# Nanobody recognition of a death-on-curing family toxin

Target, a type II toxin-antitoxin system death-on-curing family toxin: MAGDNSGELWYPTVADVITIHDDILNEYPDAEPGIRNREDIAFALEFIREGHFGERPRTIHKKAYHLLRLLTANHPFVDGNKRTALDTTATFYFFNGYDFRFDDEVREILQQFASDVSAVEQTDVVDYLEATTEPIDVEEIVQQWRDGLIETGVEKFNEFSEDANGEEG

Starting nanobody, numbered sequentially along the chain: QVQLQESGGGLVQAGGSLRLSCAASGSIFRVYVMGWYRQAPGKEREFVAAIDILGLAVYADSVKGRFTISRDNAKNTVYLQMNSLKPEDTAVYYCAVEVYRGGRSTYWGQGTQVTVSS

Folding the sequences together gives this model.
Amino acid sequence: MAGDNSGELWYPTVADVITIHDDILNEYPDAEPGIRNREDIAFALEFIREGHFGERPRTIHKKAYHLLRLLTANHPFVDGNKRTALDTTATFYFFNGYDFRFDDEVREILQQFASDVSAVEQTDVVDYLEATTEPIDVEEIVQQWRDGLIETGVEKFNEFSEDANGEEG
Amino acid sequence: QVQLQESGGGLVQAGGSLRLSCAASGSIFRVYVMGWYRQAPGKEREFVAAIDILGLAVYADSVKGRFTISRDNAKNTVYLQMNSLKPEDTAVYYCAVEVYRGGRSTYWGQGTQVTVSS
């Protein structure tokens, strides 16, 4: 089914992408900080939301492909472009109800985007993204939190949520 | 301000080829997308082809396989190689570009006539 779900999706903001990048740099002290071109980030986000010249990516996987391509190959940051593109794309999937379970192949794809974007076939990457994403199973996630409840405030948070849902009836 | 200069239009026999060029100049930093639309007499302007700053091209179905879009980022110039031309390709071809300076701005050329005779 050719679903056009662009109007119903959550999209990161430029600030979200920069925050993700900053978090990456905090984990990797050898990486050089800095934004080379903020407009590259804005363009990538607007492109996946609205497209250009009447052509826009219509599925979440095509949107994710362009997000990876534009954030990696345009090099909007001094360093950390591949990891920022990956984490941004995973975040985009997650907030839209998908679990992006990438493997080592994604490293090859990102390296190709960074070195020779013209060598990357769009259909191959979209097929990869489709094969490595799954709808999030909310019940399974809740069960995993329950298994770890003693270690955190998760039990108290869940009790608050259950109370809020039950009060109105 | 962005100025667009189109060239390469003209009269050609069916089955022939033409190459359109469009150079963008002026106060521009990066041209993120460049492309072409066309408008035949009595018809609405329609999308033909576009190419982004990284070389990803998209084509209207009616020209796929016959037209090739390319760009030279150093010259801010986009090209449309039109092969196997048909009389129905007759139109004024308009260059368009997108730039990004705090928001998307689209600029249009004046158009160049392409006429394909039987």

All structures and binding effects described here are computed predictions, not measurements.

## 1. V33F/R104L

The binder's Val33, in CDR1, rests against target Phe43, His52 and Phe53. Its Arg104, in CDR3, forms a salt bridge with target Glu46 and a hydrogen bond to the Gly51 backbone. Together, the swaps are expected to make little difference. Phe33 adds target Phe47, while Leu104 trades the polar bonds for packing on Phe43, Glu46 and His52. Gains and losses may cancel, and the starting design remains the current lead.

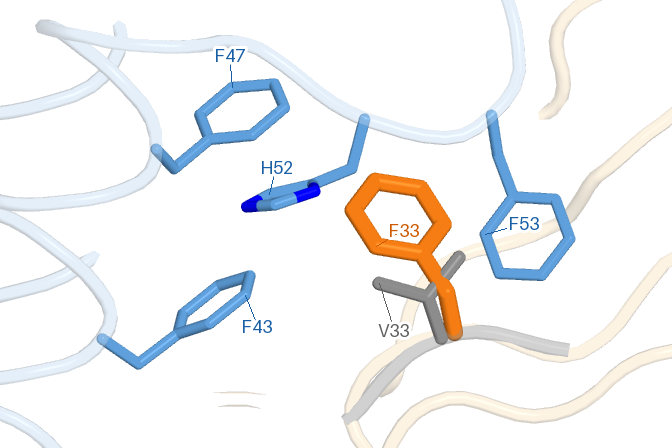
V33F beside target Phe43, Phe47, His52 and Phe53, with the old side chain gray, the new one orange and target residues blue. Dashes in these pictures mark polar contacts in a single prediction; the description keeps to bonds found in a majority of the models.

## 2. D52R

In CDR2, Asp52 pairs with the target's Arg69. Reversing its charge is expected to hurt badly. No reliable pose emerges, probably because a salt bridge gives way to two facing positive charges.

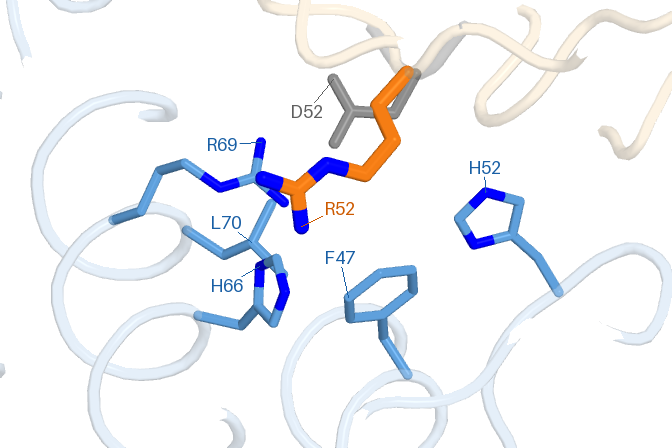
D52R overlaid on the earlier pose, near target His52, His66, Arg69 and Leu70.

## 3. Y100L

Tyr100 of CDR3 lies along a target helix, touching Glu39, Ala42, Phe43 and Glu46. Leucine here is expected to hurt severely. The variant has no convincing placement, leaving the cause uncertain, though a short, branched side chain may fit this surface poorly.

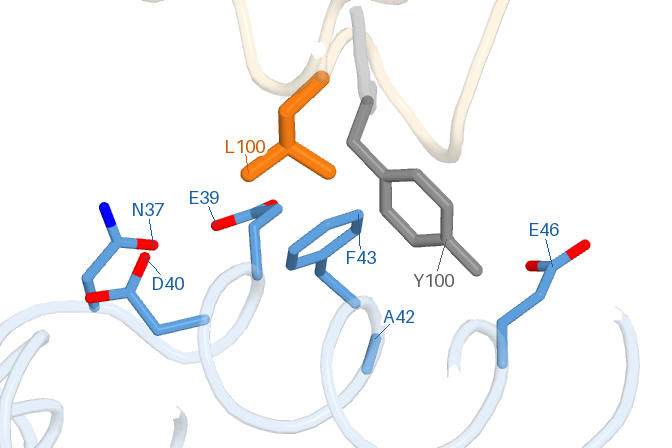
Y100L superimposed on the earlier pose, by target Glu39, Ala42, Phe43 and Glu46.

## 4. Y100M

Methionine now replaces the same tyrosine on that helix. The swap is expected to help, and this variant becomes the current lead. Met100 keeps target Glu39, Ala42 and Phe43 but loses Glu46. The ring appears dispensable, and a flexible, unbranched chain may follow the helix where leucine cannot.

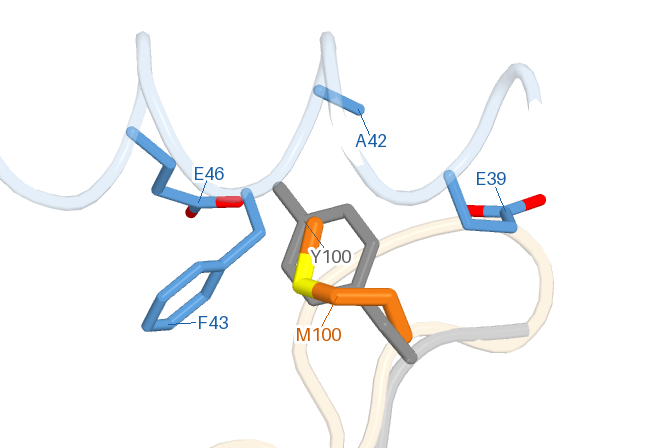
Y100M with target Glu39, Ala42, Phe43 and Glu46.

## 5. V58N

Val58 of CDR2 sits against Glu55 in a target loop. Asparagine is expected to help greatly and is carried forward. It only grazes target Phe53, Gly54 and Glu55, so direct contacts do not account for the gain. A polar amide may suit this acidic edge better than a hydrocarbon does.

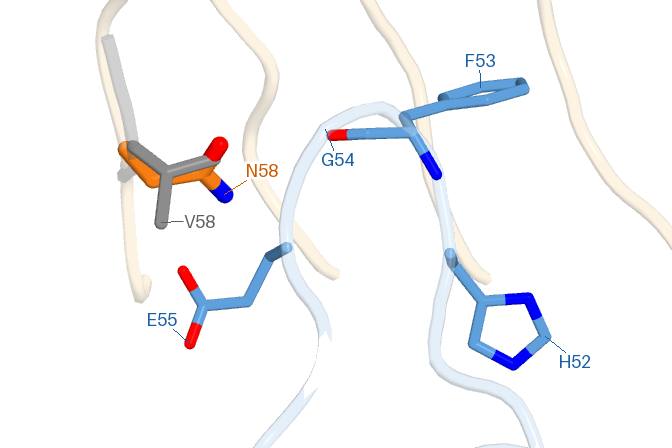
V58N next to the target loop from His52 to Glu55.

## 6. R104H

In the current lead, the binder's Arg104 bonds to target Glu46, His52 and the Gly51 backbone. Histidine is expected to hurt considerably. The pose shifts, and His104 finds no lasting partner. The lost bonds seem an incomplete explanation, since the Leu104 variant also gave up the salt bridge without an overall penalty.

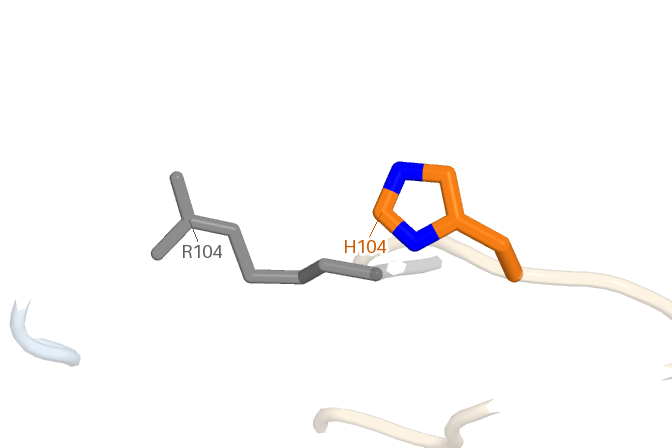
R104H with the old binder overlaid on the new pose, and no target residue near enough to draw.

## 7. M34F/E98L

Met34 of CDR1 brushes target Phe53, while Glu98 of CDR3 touches that ring and hydrogen-bonds to target His52. No clear change is expected, so neither swap is kept. Phe34 stays peripheral, and Leu98 exchanges His52 for packing on target Phe43. Elsewhere, binder Asn58 gains a hydrogen bond to the Phe53 backbone and Arg104 loses its salt bridge, plausibly an even trade.

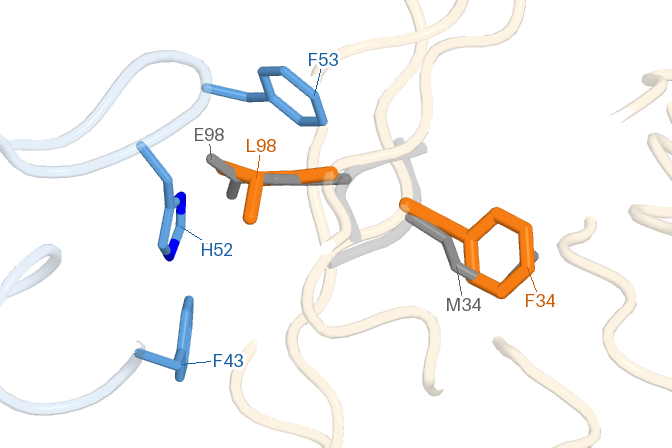
M34F/E98L near target Phe43, His52 and Phe53.

## 8. A96S

Ala96, at the base of CDR3, meets the target's Phe53. The swap is expected to be neutral, and alanine stays. Ser96 preserves the contact, although binder Thr106 loses its own with that ring. Either small side chain seems to fit.

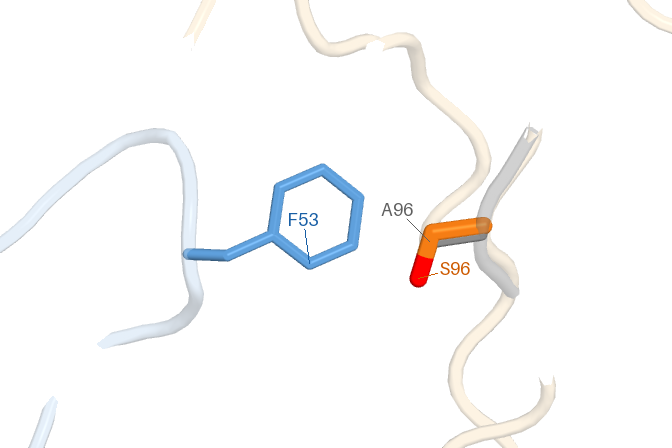
A96S against target Phe53.

## 9. R30H/L54P

Arg30 of CDR1 makes a salt bridge with target Asp40, and Leu54 of CDR2 covers target Arg69, Leu70, Ala73 and Asn74. This pair is expected to hurt a great deal. His30 hydrogen-bonds to target Asn37 instead, while Pro54 touches Leu70, Ala73, Asn74 and Val117 but misses Arg69. The lost charge pair, proline's constraint on the loop, or both could be responsible.

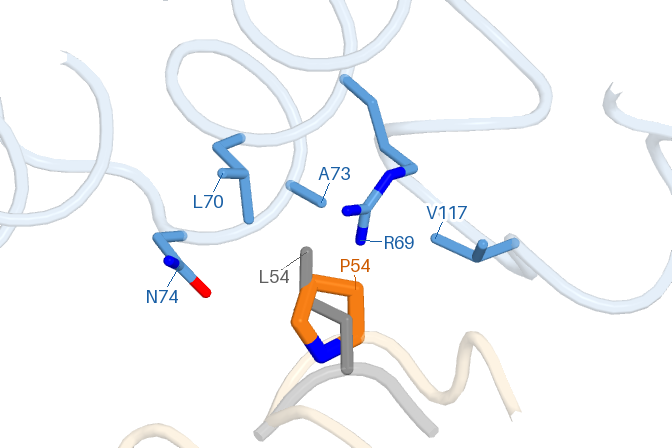
L54P among target Arg69, Leu70, Ala73, Asn74 and Val117.

## 10. N58R/T106I

Asn58 skims the target's Phe53–Glu55 loop, and Thr106 of CDR3 leans on Phe53. The combined swaps are expected to hurt heavily. No dependable pose is found. Extra bulk could crowd the loop, but neither swap can be singled out.

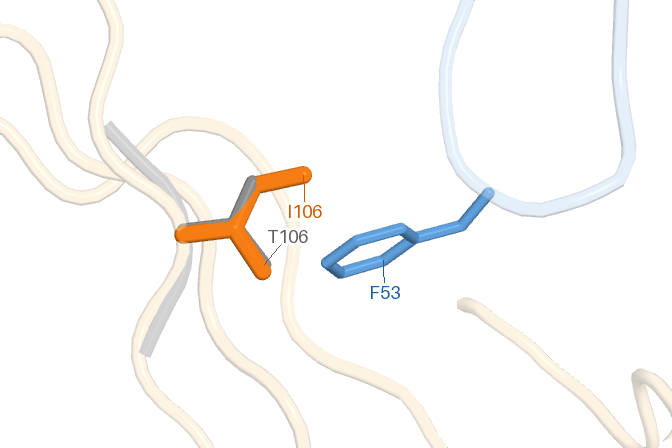
T106I placed on the earlier pose, beside target Phe53.

## 11. I28T/R104P

Ile28 of CDR1 has no persistent target contact, whereas Arg104 engages target Glu46, Gly51 and His52. The variant is expected to help, and both swaps enter the current lead. Thr28 also stays clear of the target, and Pro104 merely rests on Glu46. Contacts do not explain the improvement. Proline may steady CDR3, or threonine may suit a position outside the interface.

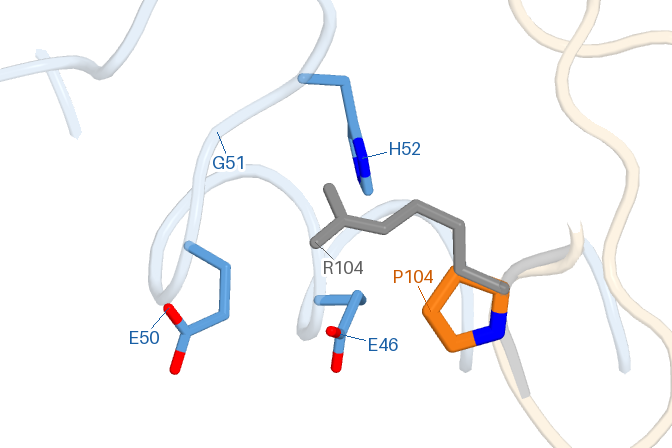
R104P near target Glu46, Glu50, Gly51 and His52.

## 12. V97I

Val97 of CDR3 makes only glancing contact with target Phe53. Isoleucine is expected to neither help nor hurt, and is not adopted. Its contact is just as faint, suggesting that the added carbon finds nothing to grip.

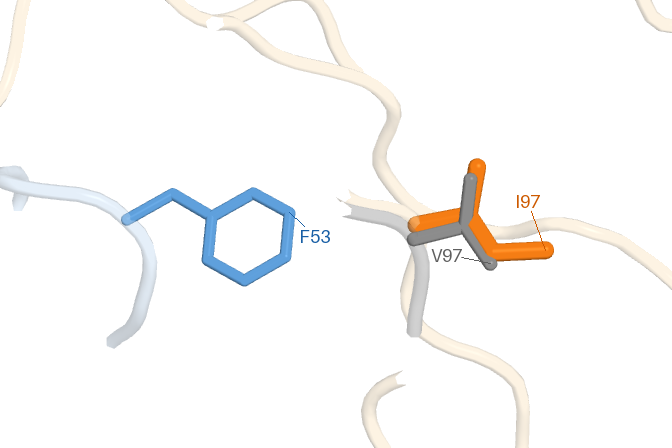
V97I alongside target Phe53.

## 13. V33I

The binder's Val33 faces the target's cluster of Phe43, His52 and Phe53. Predicted binding is essentially unchanged by the swap, so valine remains. Like phenylalanine earlier, isoleucine reaches target Phe47 too. There seems to be room here, but little reward for filling it.

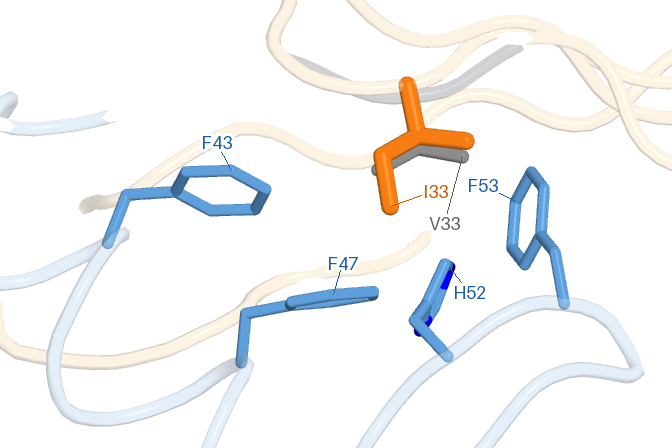
V33I among target Phe43, Phe47, His52 and Phe53.

## 14. Y32V/L54I

Tyr32 of CDR1 lies on target Glu39, Asp40 and Phe43, hydrogen-bonding to both the side chain and backbone of Asp40. Binder Leu54 spans target Arg69, Leu70, Ala73, Asn74 and Val117. Changing both is expected to hurt sharply. The nanobody adopts a different pose, with Val32 on target Phe94 and Ile54 on Val138. Losing tyrosine's ring and bonds is a plausible cause, though altered branching at 54 may contribute.

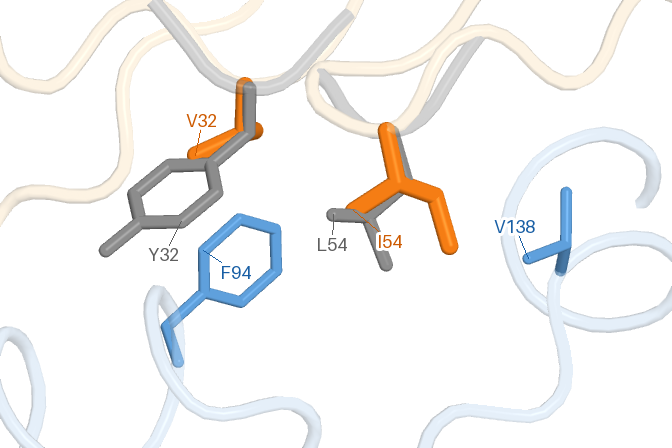
Y32V/L54I near target Phe94 and Val138, with the old binder overlaid on the new pose.

## 15. L56V

Leu56 of CDR2 lies against the target's Arg69. Shortening it to valine is expected to hurt, and leucine is retained. Val56 still touches Arg69, so the contacts give no clear reason, though it may cover less of the arginine's hydrocarbon stem.

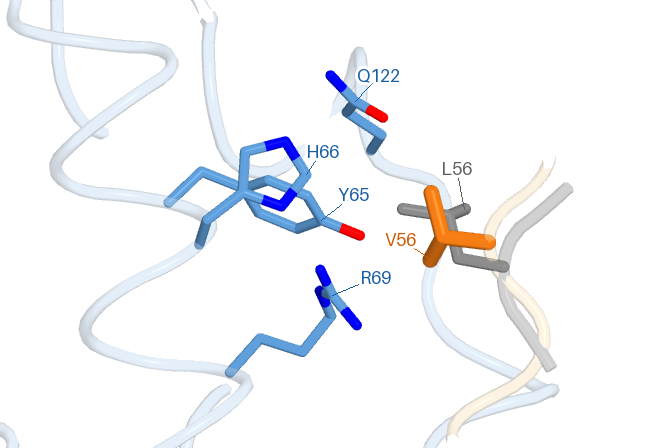
L56V near target Tyr65, His66, Arg69 and Gln122.

## The resulting design

The best design is variant 11, carrying I28T/V58N/Y100M/R104P. Its interface is confidently modelled, and it is predicted to bind far better than the starting nanobody.

Final sequence: QVQLQESGGGLVQAGGSLRLSCAASGSTFRVYVMGWYRQAPGKEREFVAAIDILGLANYADSVKGRFTISRDNAKNTVYLQMNSLKPEDTAVYYCAVEVMRGGPSTYWGQGTQVTVSS

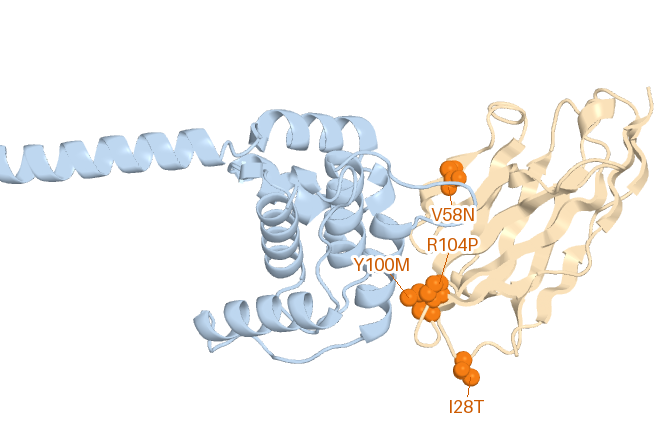
The final complex, with the target pale blue, the binder pale orange and the changed side chains as orange spheres.

## What the target wants

The predictions favor a largely nonpolar pocket around target Phe53, built from binder Val33, Tyr37, Phe47, Ala50, Ala96, Glu98 and Thr106. Larger side chains at binder positions 33 and 97 bring no evident gain. At the pocket's edge, by target Glu55, polar Asn58 is strongly preferred to valine.

Along the target helix bearing Asp40 and Phe43, the favored binder keeps positive Arg30 and aromatic, hydrogen-bonding Tyr32, with flexible methionine at 100. Around target Arg69, it offers negative Asp52 flanked by Leu54 and Leu56. Support for Arg30, Tyr32 and Leu54 comes from their contacts and from paired swaps only. A salt bridge to target Glu46 appears optional, as binder Pro104 is favored alongside Thr28.

In the binder, the predictions argue against arginine at 52, leucine at 100, histidine at 104 and valine at 56, and against the pairs R30H/L54P, N58R/T106I and Y32V/L54I.